# Reshaping an antibody against a PepSY domain-containing protein

The target is a PepSY domain-containing protein from Rhodobacterales: MRKLTLAVLLAAAPLMAFAEGDMIAVDSELGTTEEAVQAKLVEMGYEVRKMDMEGGMIEAYAVKGDQMLEVYVSPETGMVTKVGED

The starting antibody Fv, numbered sequentially along each chain: VH: QVQLVQSGAEVKKPGSSVKVSCKASGYTFTTYGIHWVRQAPGQGLEWIGWIIPLVGYTEYNEKFKGKATITADESTNTAYMELSSLRSEDTAVYYCARLGTDVGLDYWGQGTLVTVSS VL: DIQMTQSPSTLSASVGDRVTITCRSSQSVYFSENRNFLEWYQQKPGKAPKLLIYKASSLQSGVPARFSGSGSGTEFTLTISSLQPDDFATYYCFQDKNKPYTFGQGTKVEVK

Computed backbone of the complex, before any changes:
Amino acid sequence: MRKLTLAVLLAAAPLMAFAEGDMIAVDSELGTTEEAVQAKLVEMGYEVRKMDMEGGMIEAYAVKGDQMLEVYVSPETGMVTKVGED
Amino acid sequence: QVQLVQSGAEVKKPGSSVKVSCKASGYTFTTYGIHWVRQAPGQGLEWIGWIIPLVGYTEYNEKFKGKATITADESTNTAYMELSSLRSEDTAVYYCARLGTDVGLDYWGQGTLVTVSS
Amino acid sequence: DIQMTQSPSTLSASVGDRVTITCRSSQSVYFSENRNFLEWYQQKPGKAPKLLIYKASSLQSGVPARFSGSGSGTEFTLTISSLQPDDFATYYCFQDKNKPYTFGQGTKVEVK
């Protein structure tokens, strides 16, 4: 378990997980519409800077702290299919 | 029609505090960031910080940490900025603005003049 | 921090002139293949700034077509093709890519 790493008290997630530390990765569920994806990102503390349909996918670009996040979400499954890099 | 309406001008003494309000209408208040910008007399524009009203998340320009506190009240669609320990150099017009998705600061409040003098 | 430098600081012009204002950022404001986080704002005395151009070259709704923006990365230009009386104002570029977000120092366009 991650907690086996005592982590609640020290946020035991690895540094790589902190680089993804937004808790958003391929297969994260955000929603099936631009509105739902935006709402979910805002709930997670992101300011959404772009929402668009790109190549049949929902493309979102959002910022939180020093992190810039670009994700692609399937409108059919509501799941992240790709995460862009800063 | 999106509108941001700010509270009226304030005259304050050094060492006091002031709280400026920014009431939003015409859009879904909770899902857009509200940004604060200041302009000292005869000077340019300077970004202070912002808030996501839905969750209360804030970020500040390091220059204004400890000086400015940004909050929001979902029930009244109002954002606030409090400036503490006022000094004469805090005299400025303070603006709130909404950052539009895929745009920029597309709607601005009318500005609130805060004057700090002895 | 990204510094934004405008030139000129003041520009004297007549109605009908073509006006060009430049903005240079100390770091690229480009992110992703389709976006420069660069806007232009107009401000008249006693008034809030007004958005003119976003994404470096996209014209905001309600802004006259005589305004245009160009550039990418670190160098940007605002052009007024034929200056009108309503265009005497101060113009600011602004980057909202990296915090702290920063404005240029401004360019005042005034009557010659």

All structures, and the effects of all sequence changes, come from computational prediction rather than measurement.

## 1. What do F to H at VL position 31 and D to M at VL position 96 do?

They are predicted to destabilize the complex severely, so the starting design remains the parent, the best design so far. In CDR-L1, F31 rests against target Y61, M68, E85 and D86, while D96 in CDR-L3 forms a salt bridge with target R49. The variant cannot be placed reliably. Histidine is more polar than phenylalanine and methionine is uncharged, so either replacement could be responsible.

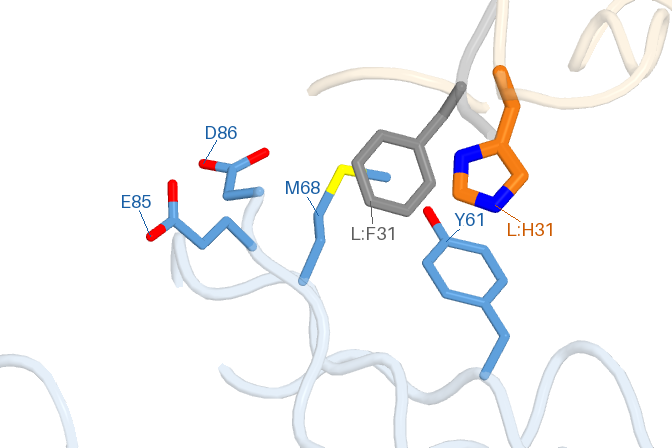
F (gray) to H (orange) at VL position 31, overlaid on the parent's pose, with target Y61, M68, E85 and D86 in blue. The close-ups each come from a single predicted structure, whose polar contacts are dashed; the discussion ignores those that don't recur across predictions.

## 2. How does Y to T at VL position 101 fare?

It comes out far behind in the prediction and is dropped. This CDR-L3 tyrosine hydrogen-bonds to target R49, and with threonine no dependable pose emerges. Threonine also has a hydroxyl, but is probably too short to reach.

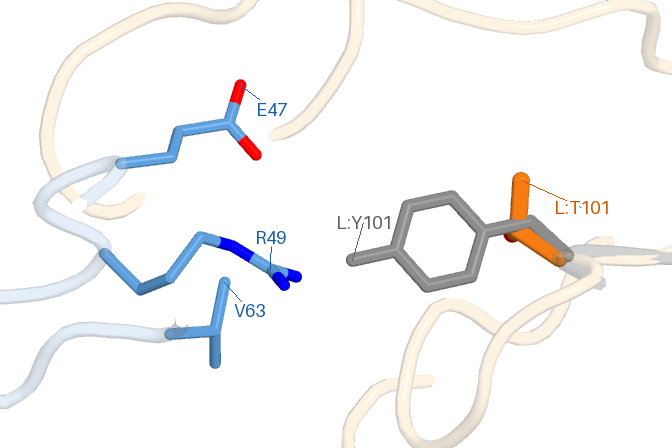
Y to T at VL position 101, overlaid on the parent's pose, with target E47, R49 and V63.

## 3. What follows from T to I at VH position 31 and G to K at VH position 100?

The pair is predicted to improve binding greatly and gives a new parent. In CDR-H1, T31 grazes target V42, and I31 grazes both Q38 and V42. Position 100 in CDR-H3 makes no lasting contact before or after.

The benefit may be indirect, and neither replacement can claim it alone. VH T101 and D102 gain hydrogen bonds to the backbone of target V48 and M51, respectively, and VL N34 gains one to target Y61. VH Y57 loses its bond to the backbone of target G65.

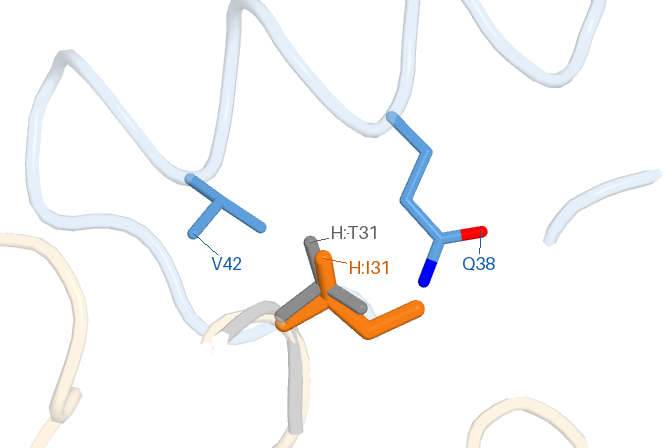
T to I at VH position 31, with target Q38 and V42.

## 4. What about L to Q at VH position 54 and F to L at VL position 37?

This step is predicted to be strongly deleterious, and the parent stays. L54 in CDR-H2 lies against the target helix at V42 and E43, and F37 in CDR-L1 meets target R49, Y61 and M68. The variant's pose is uncertain. Added polarity at one site or the missing ring at the other may weaken this packing.

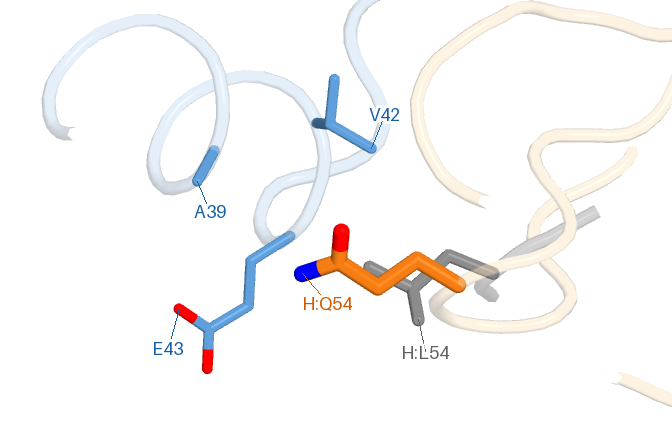
L to Q at VH position 54, with target A39, V42 and E43.

## 5. What does K to Y at VL position 99 change?

Predicted binding is sharply impaired, so lysine stays. This CDR-L3 residue forms a salt bridge with target D66, whereas the uncharged tyrosine simply leans on G65. CDR-L1 also loses contacts with target Y61 and L69, and its E33 approaches the acidic target residues E54 and E59. The cost may therefore extend beyond the lost charge pair.

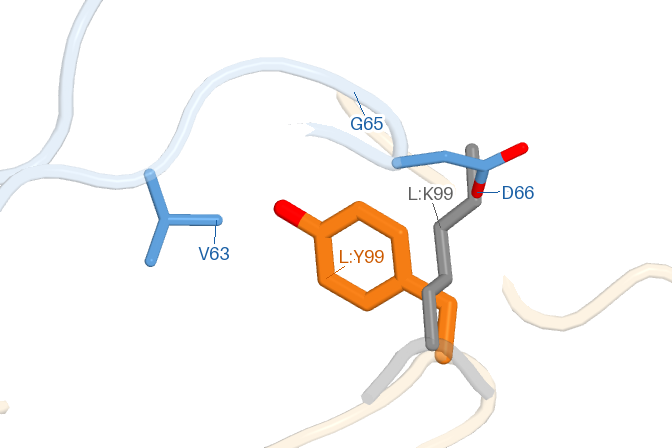
K to Y at VL position 99, with target V63, G65 and D66.

## 6. How do E to D at VL position 33 and N to K at VL position 98 fare?

They are predicted to be neutral and are not kept. Neither position, in CDR-L1 and CDR-L3 respectively, touches the target consistently before or after. VL N34 loses its hydrogen bond to target Y61, apparently at little cost.

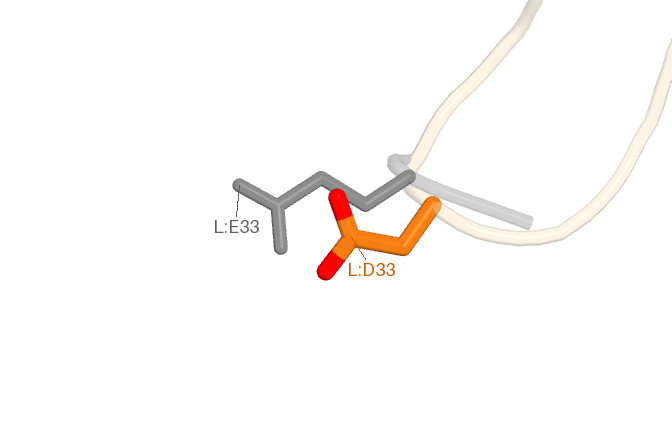
E to D at VL position 33, with no target residue near enough to show.

## 7. What happens with I to W at VH position 52 and Y to K at VH position 57?

The prediction puts this variant far behind, and it is discarded. In CDR-H2, I52 sits against target G45 and Y46, and Y57 against G45 and K64. No trustworthy pose remains. Tryptophan may be too bulky, or the new lysine may repel target K64.

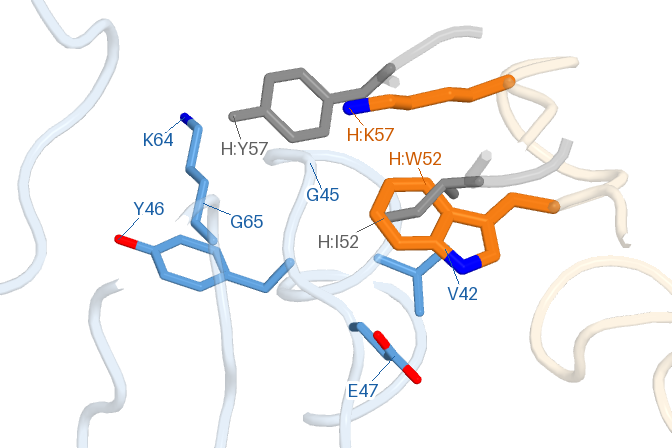
I to W at VH position 52 and Y to K at 57, with target G45, Y46 and K64.

## 8. What do G to N at VH position 33 and L to I at VH position 99 do?

A large destabilization is predicted, leaving the parent in place. G33 in CDR-H1 just brushes target E47, while L99 in CDR-H3 presses against E47 and R49. The new contacts are uncertain, but an added side chain or a shifted branch could crowd this spot.

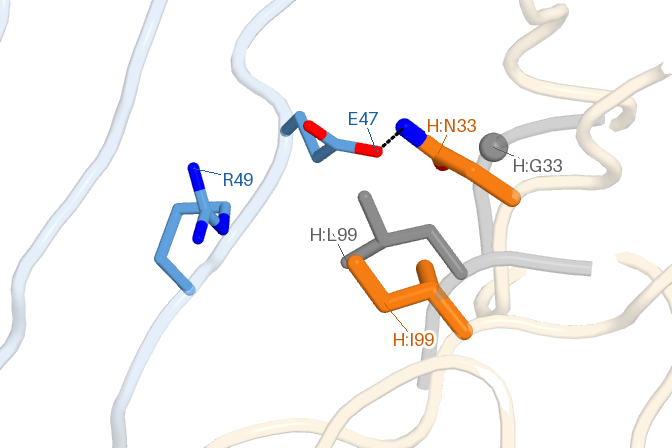
G to N at VH position 33 and L to I at 99, with target E47 and R49.

## 9. What about T to K at VH position 101 and D to H at VH position 102?

Together they are predicted to impair binding severely, and neither is kept. These CDR-H3 residues hold a target strand: T101 hydrogen-bonds to the V48 backbone, as well as to helix residue Q38, and D102 to the backbone of R49 and M51. Both touch target K50. The variant has no reliable pose, perhaps because adding a positive charge and removing a negative one suits this basic stretch poorly.

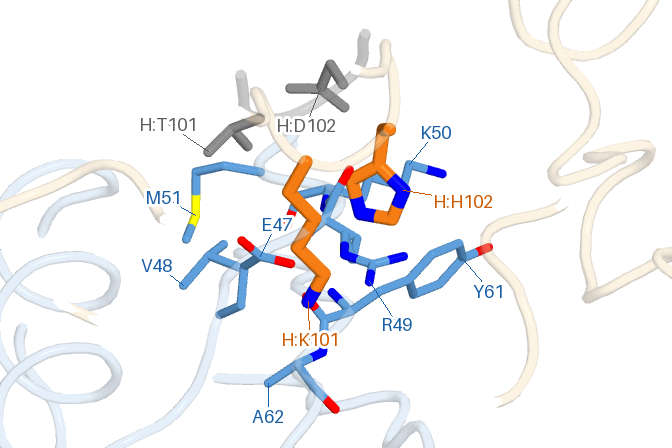
T to K at VH position 101 and D to H at 102, overlaid on the parent's pose, with target E47 through M51.

## 10. How does I to Y at VH position 52 compare?

It is predicted to be highly deleterious and is dropped. Isoleucine fits against target G45 and Y46, but the tyrosine variant cannot be placed with confidence. This single replacement suggests there is little room here for an aromatic ring.

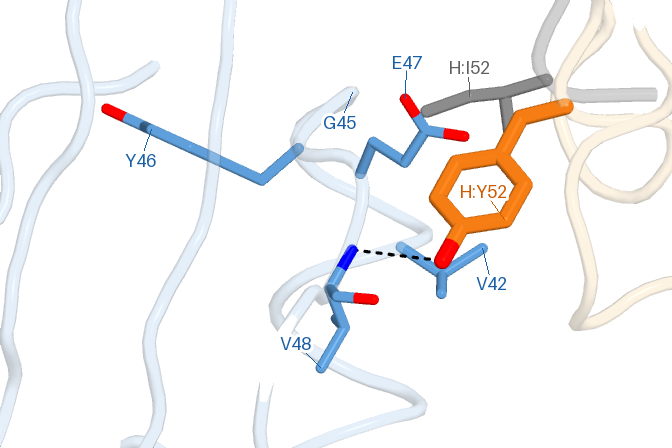
I to Y at VH position 52, with target V42, G45 and Y46.

## 11. What follows from I to N at VH position 52 and E to D at VL position 33?

The variant comes out ahead in the prediction and becomes the parent. Where isoleucine offers only packing, VH N52 still touches target G45 and hydrogen-bonds to the backbone of V42, G45 and Y46. A small amide plausibly suits such exposed backbone.

Unlike the disengaged glutamate, VL D33 forms a salt bridge with target K50, though it lies near acidic E54 and E59. CDR-L1 gives up some contacts with target Y61 and L69. This step cannot divide the credit between the replacements.

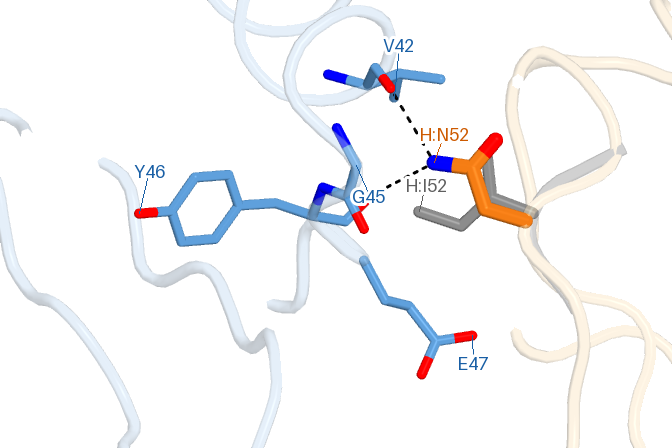
I to N at VH position 52, with target V42, G45 and Y46.

## 12. What happens with G to N at VH position 33 and N to T at VH position 52?

The complex is predicted to be much less stable, so the parent stands. VH N33 turns glycine's glancing contact with target E47 into packing and a hydrogen bond. VH T52 touches target V42 and G45 and keeps the backbone bond to G45, but loses those to V42 and Y46. That loss may matter, though N33 also appears in step 8 and is equally suspect.

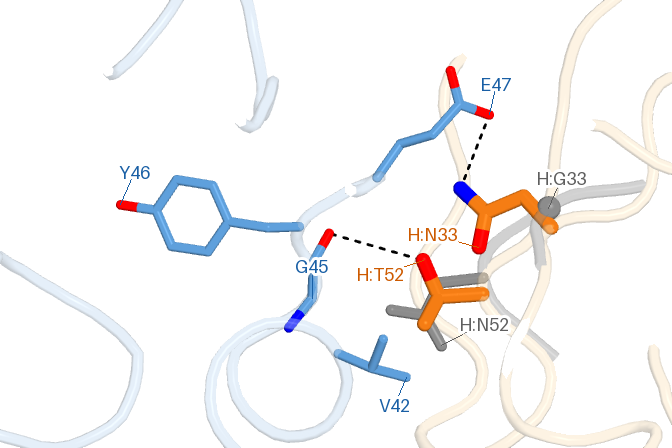
G to N at VH position 33 and N to T at 52, with target V42, G45, Y46 and E47.

## 13. What does D to S at VL position 33 change?

The prediction comes out about level, and aspartate stays. Serine exchanges the salt bridge to target K50, and the nearby like charges, for hydrogen bonds to target K50, E59 and E70. Lost attraction and relieved repulsion may roughly cancel.

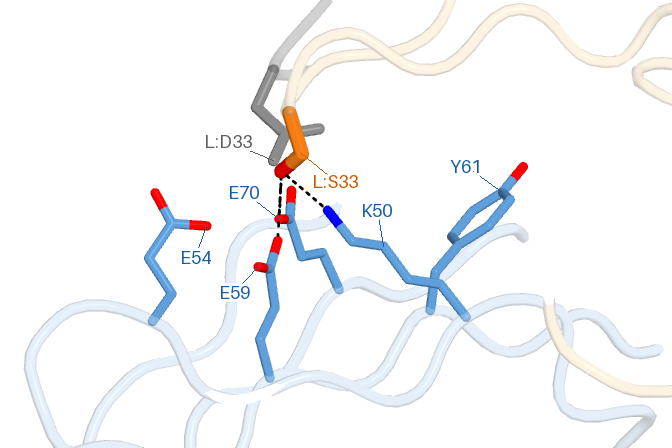
D to S at VL position 33, with target K50, E54, E59 and E70.

## 14. How does R to Y at VL position 35 fare?

It is predicted to stabilize the complex and is carried forward. This CDR-L1 arginine touches target Y61 but puts a positive charge beside target R49. Tyrosine keeps the Y61 contact, adds packing against K50 and hydrogen-bonds to the R49 backbone. Both the reduced repulsion and the new contacts probably help.

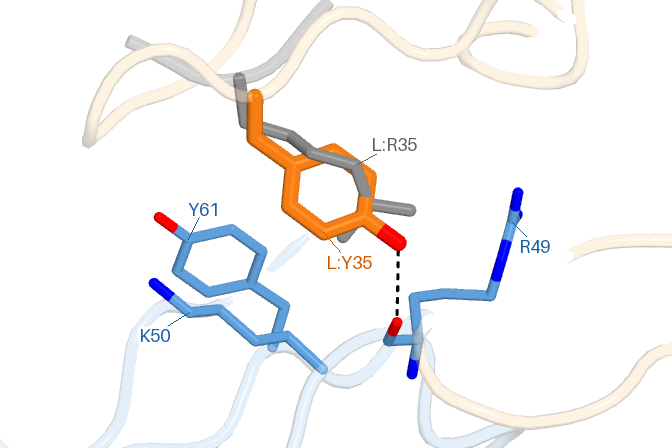
R to Y at VL position 35, with target R49, K50 and Y61.

## 15. What do L to M at VH position 99 and D to G at VH position 102 do?

Predicted binding hardly changes, so the parent is retained. Like leucine, methionine lies against target E47 and R49. Glycine loses aspartate's contacts with target K50 and M51 but keeps the main-chain hydrogen bond to R49, which may be the more important interaction and needs no side chain.

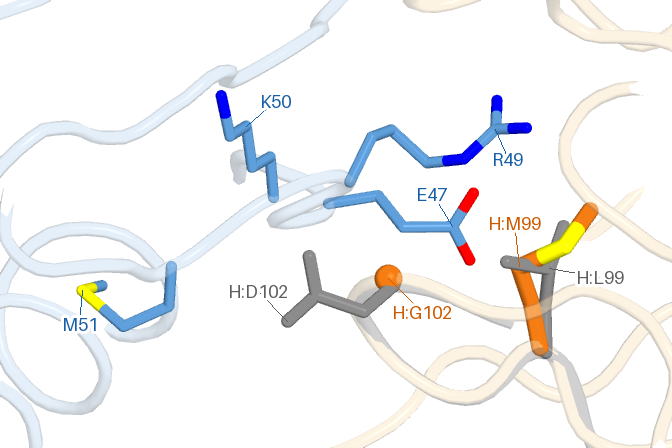
L to M at VH position 99 and D to G at 102, with target E47, R49, K50 and M51.

## 16. What about Y to M at VH position 57?

This replacement is predicted to be neutral and is not adopted. Methionine preserves tyrosine's contact with target K64 and adds G45, while VH N52 and E59 lose their packing against target G45 and G65, respectively. The ring appears dispensable.

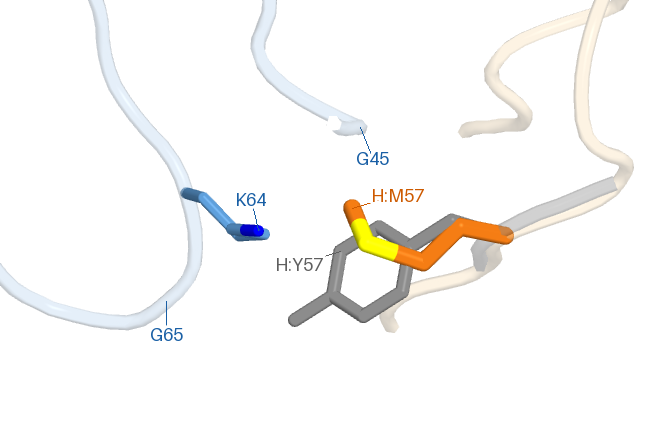
Y to M at VH position 57, with target G45, K64 and G65.

## What does this target want from a binder?

The best design, from step 14, comes out far ahead of the start, with a confidently predicted interface. It carries VH I31, N52 and K100, and VL D33 and Y35: VH: QVQLVQSGAEVKKPGSSVKVSCKASGYTFTIYGIHWVRQAPGQGLEWIGWINPLVGYTEYNEKFKGKATITADESTNTAYMELSSLRSEDTAVYYCARLKTDVGLDYWGQGTLVTVSS VL: DIQMTQSPSTLSASVGDRVTITCRSSQSVYFSDNYNFLEWYQQKPGKAPKLLIYKASSLQSGVPARFSGSGSGTEFTLTISSLQPDDFATYYCFQDKNKPYTFGQGTKVEVK

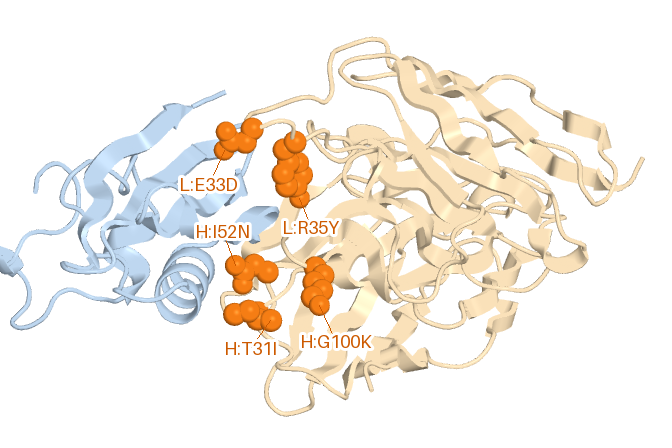
The final complex, with the target pale blue, the binder pale orange and side chains that differ from the start as orange spheres.

The predictions favor a binder built around the target strand from E47 to M51. Target R49 is held by acidic VL D96 and aromatic VL F37 and Y101, with tyrosine preferred over arginine at nearby VL 35. VH H35, W50 and L99 meet target E47, while VH T101 and D102 bond to the strand's backbone.

Around this core, the favored design has a small amide at VH 52, hydrophobic packing from VH L54 and VL F31, and lysine at VL 99. VH I31 and K100 are supported only as a pair. There is latitude for serine at VL 33, methionine at VH 57, and VH M99 together with G102.

The predictions argue against an aromatic ring at VH 52, tyrosine at VL 99 and shortening VL Y101. Less certainly, because the evidence comes from paired replacements, they also discourage enlarging VH G33 and adding positive charge beside target R49 and K50.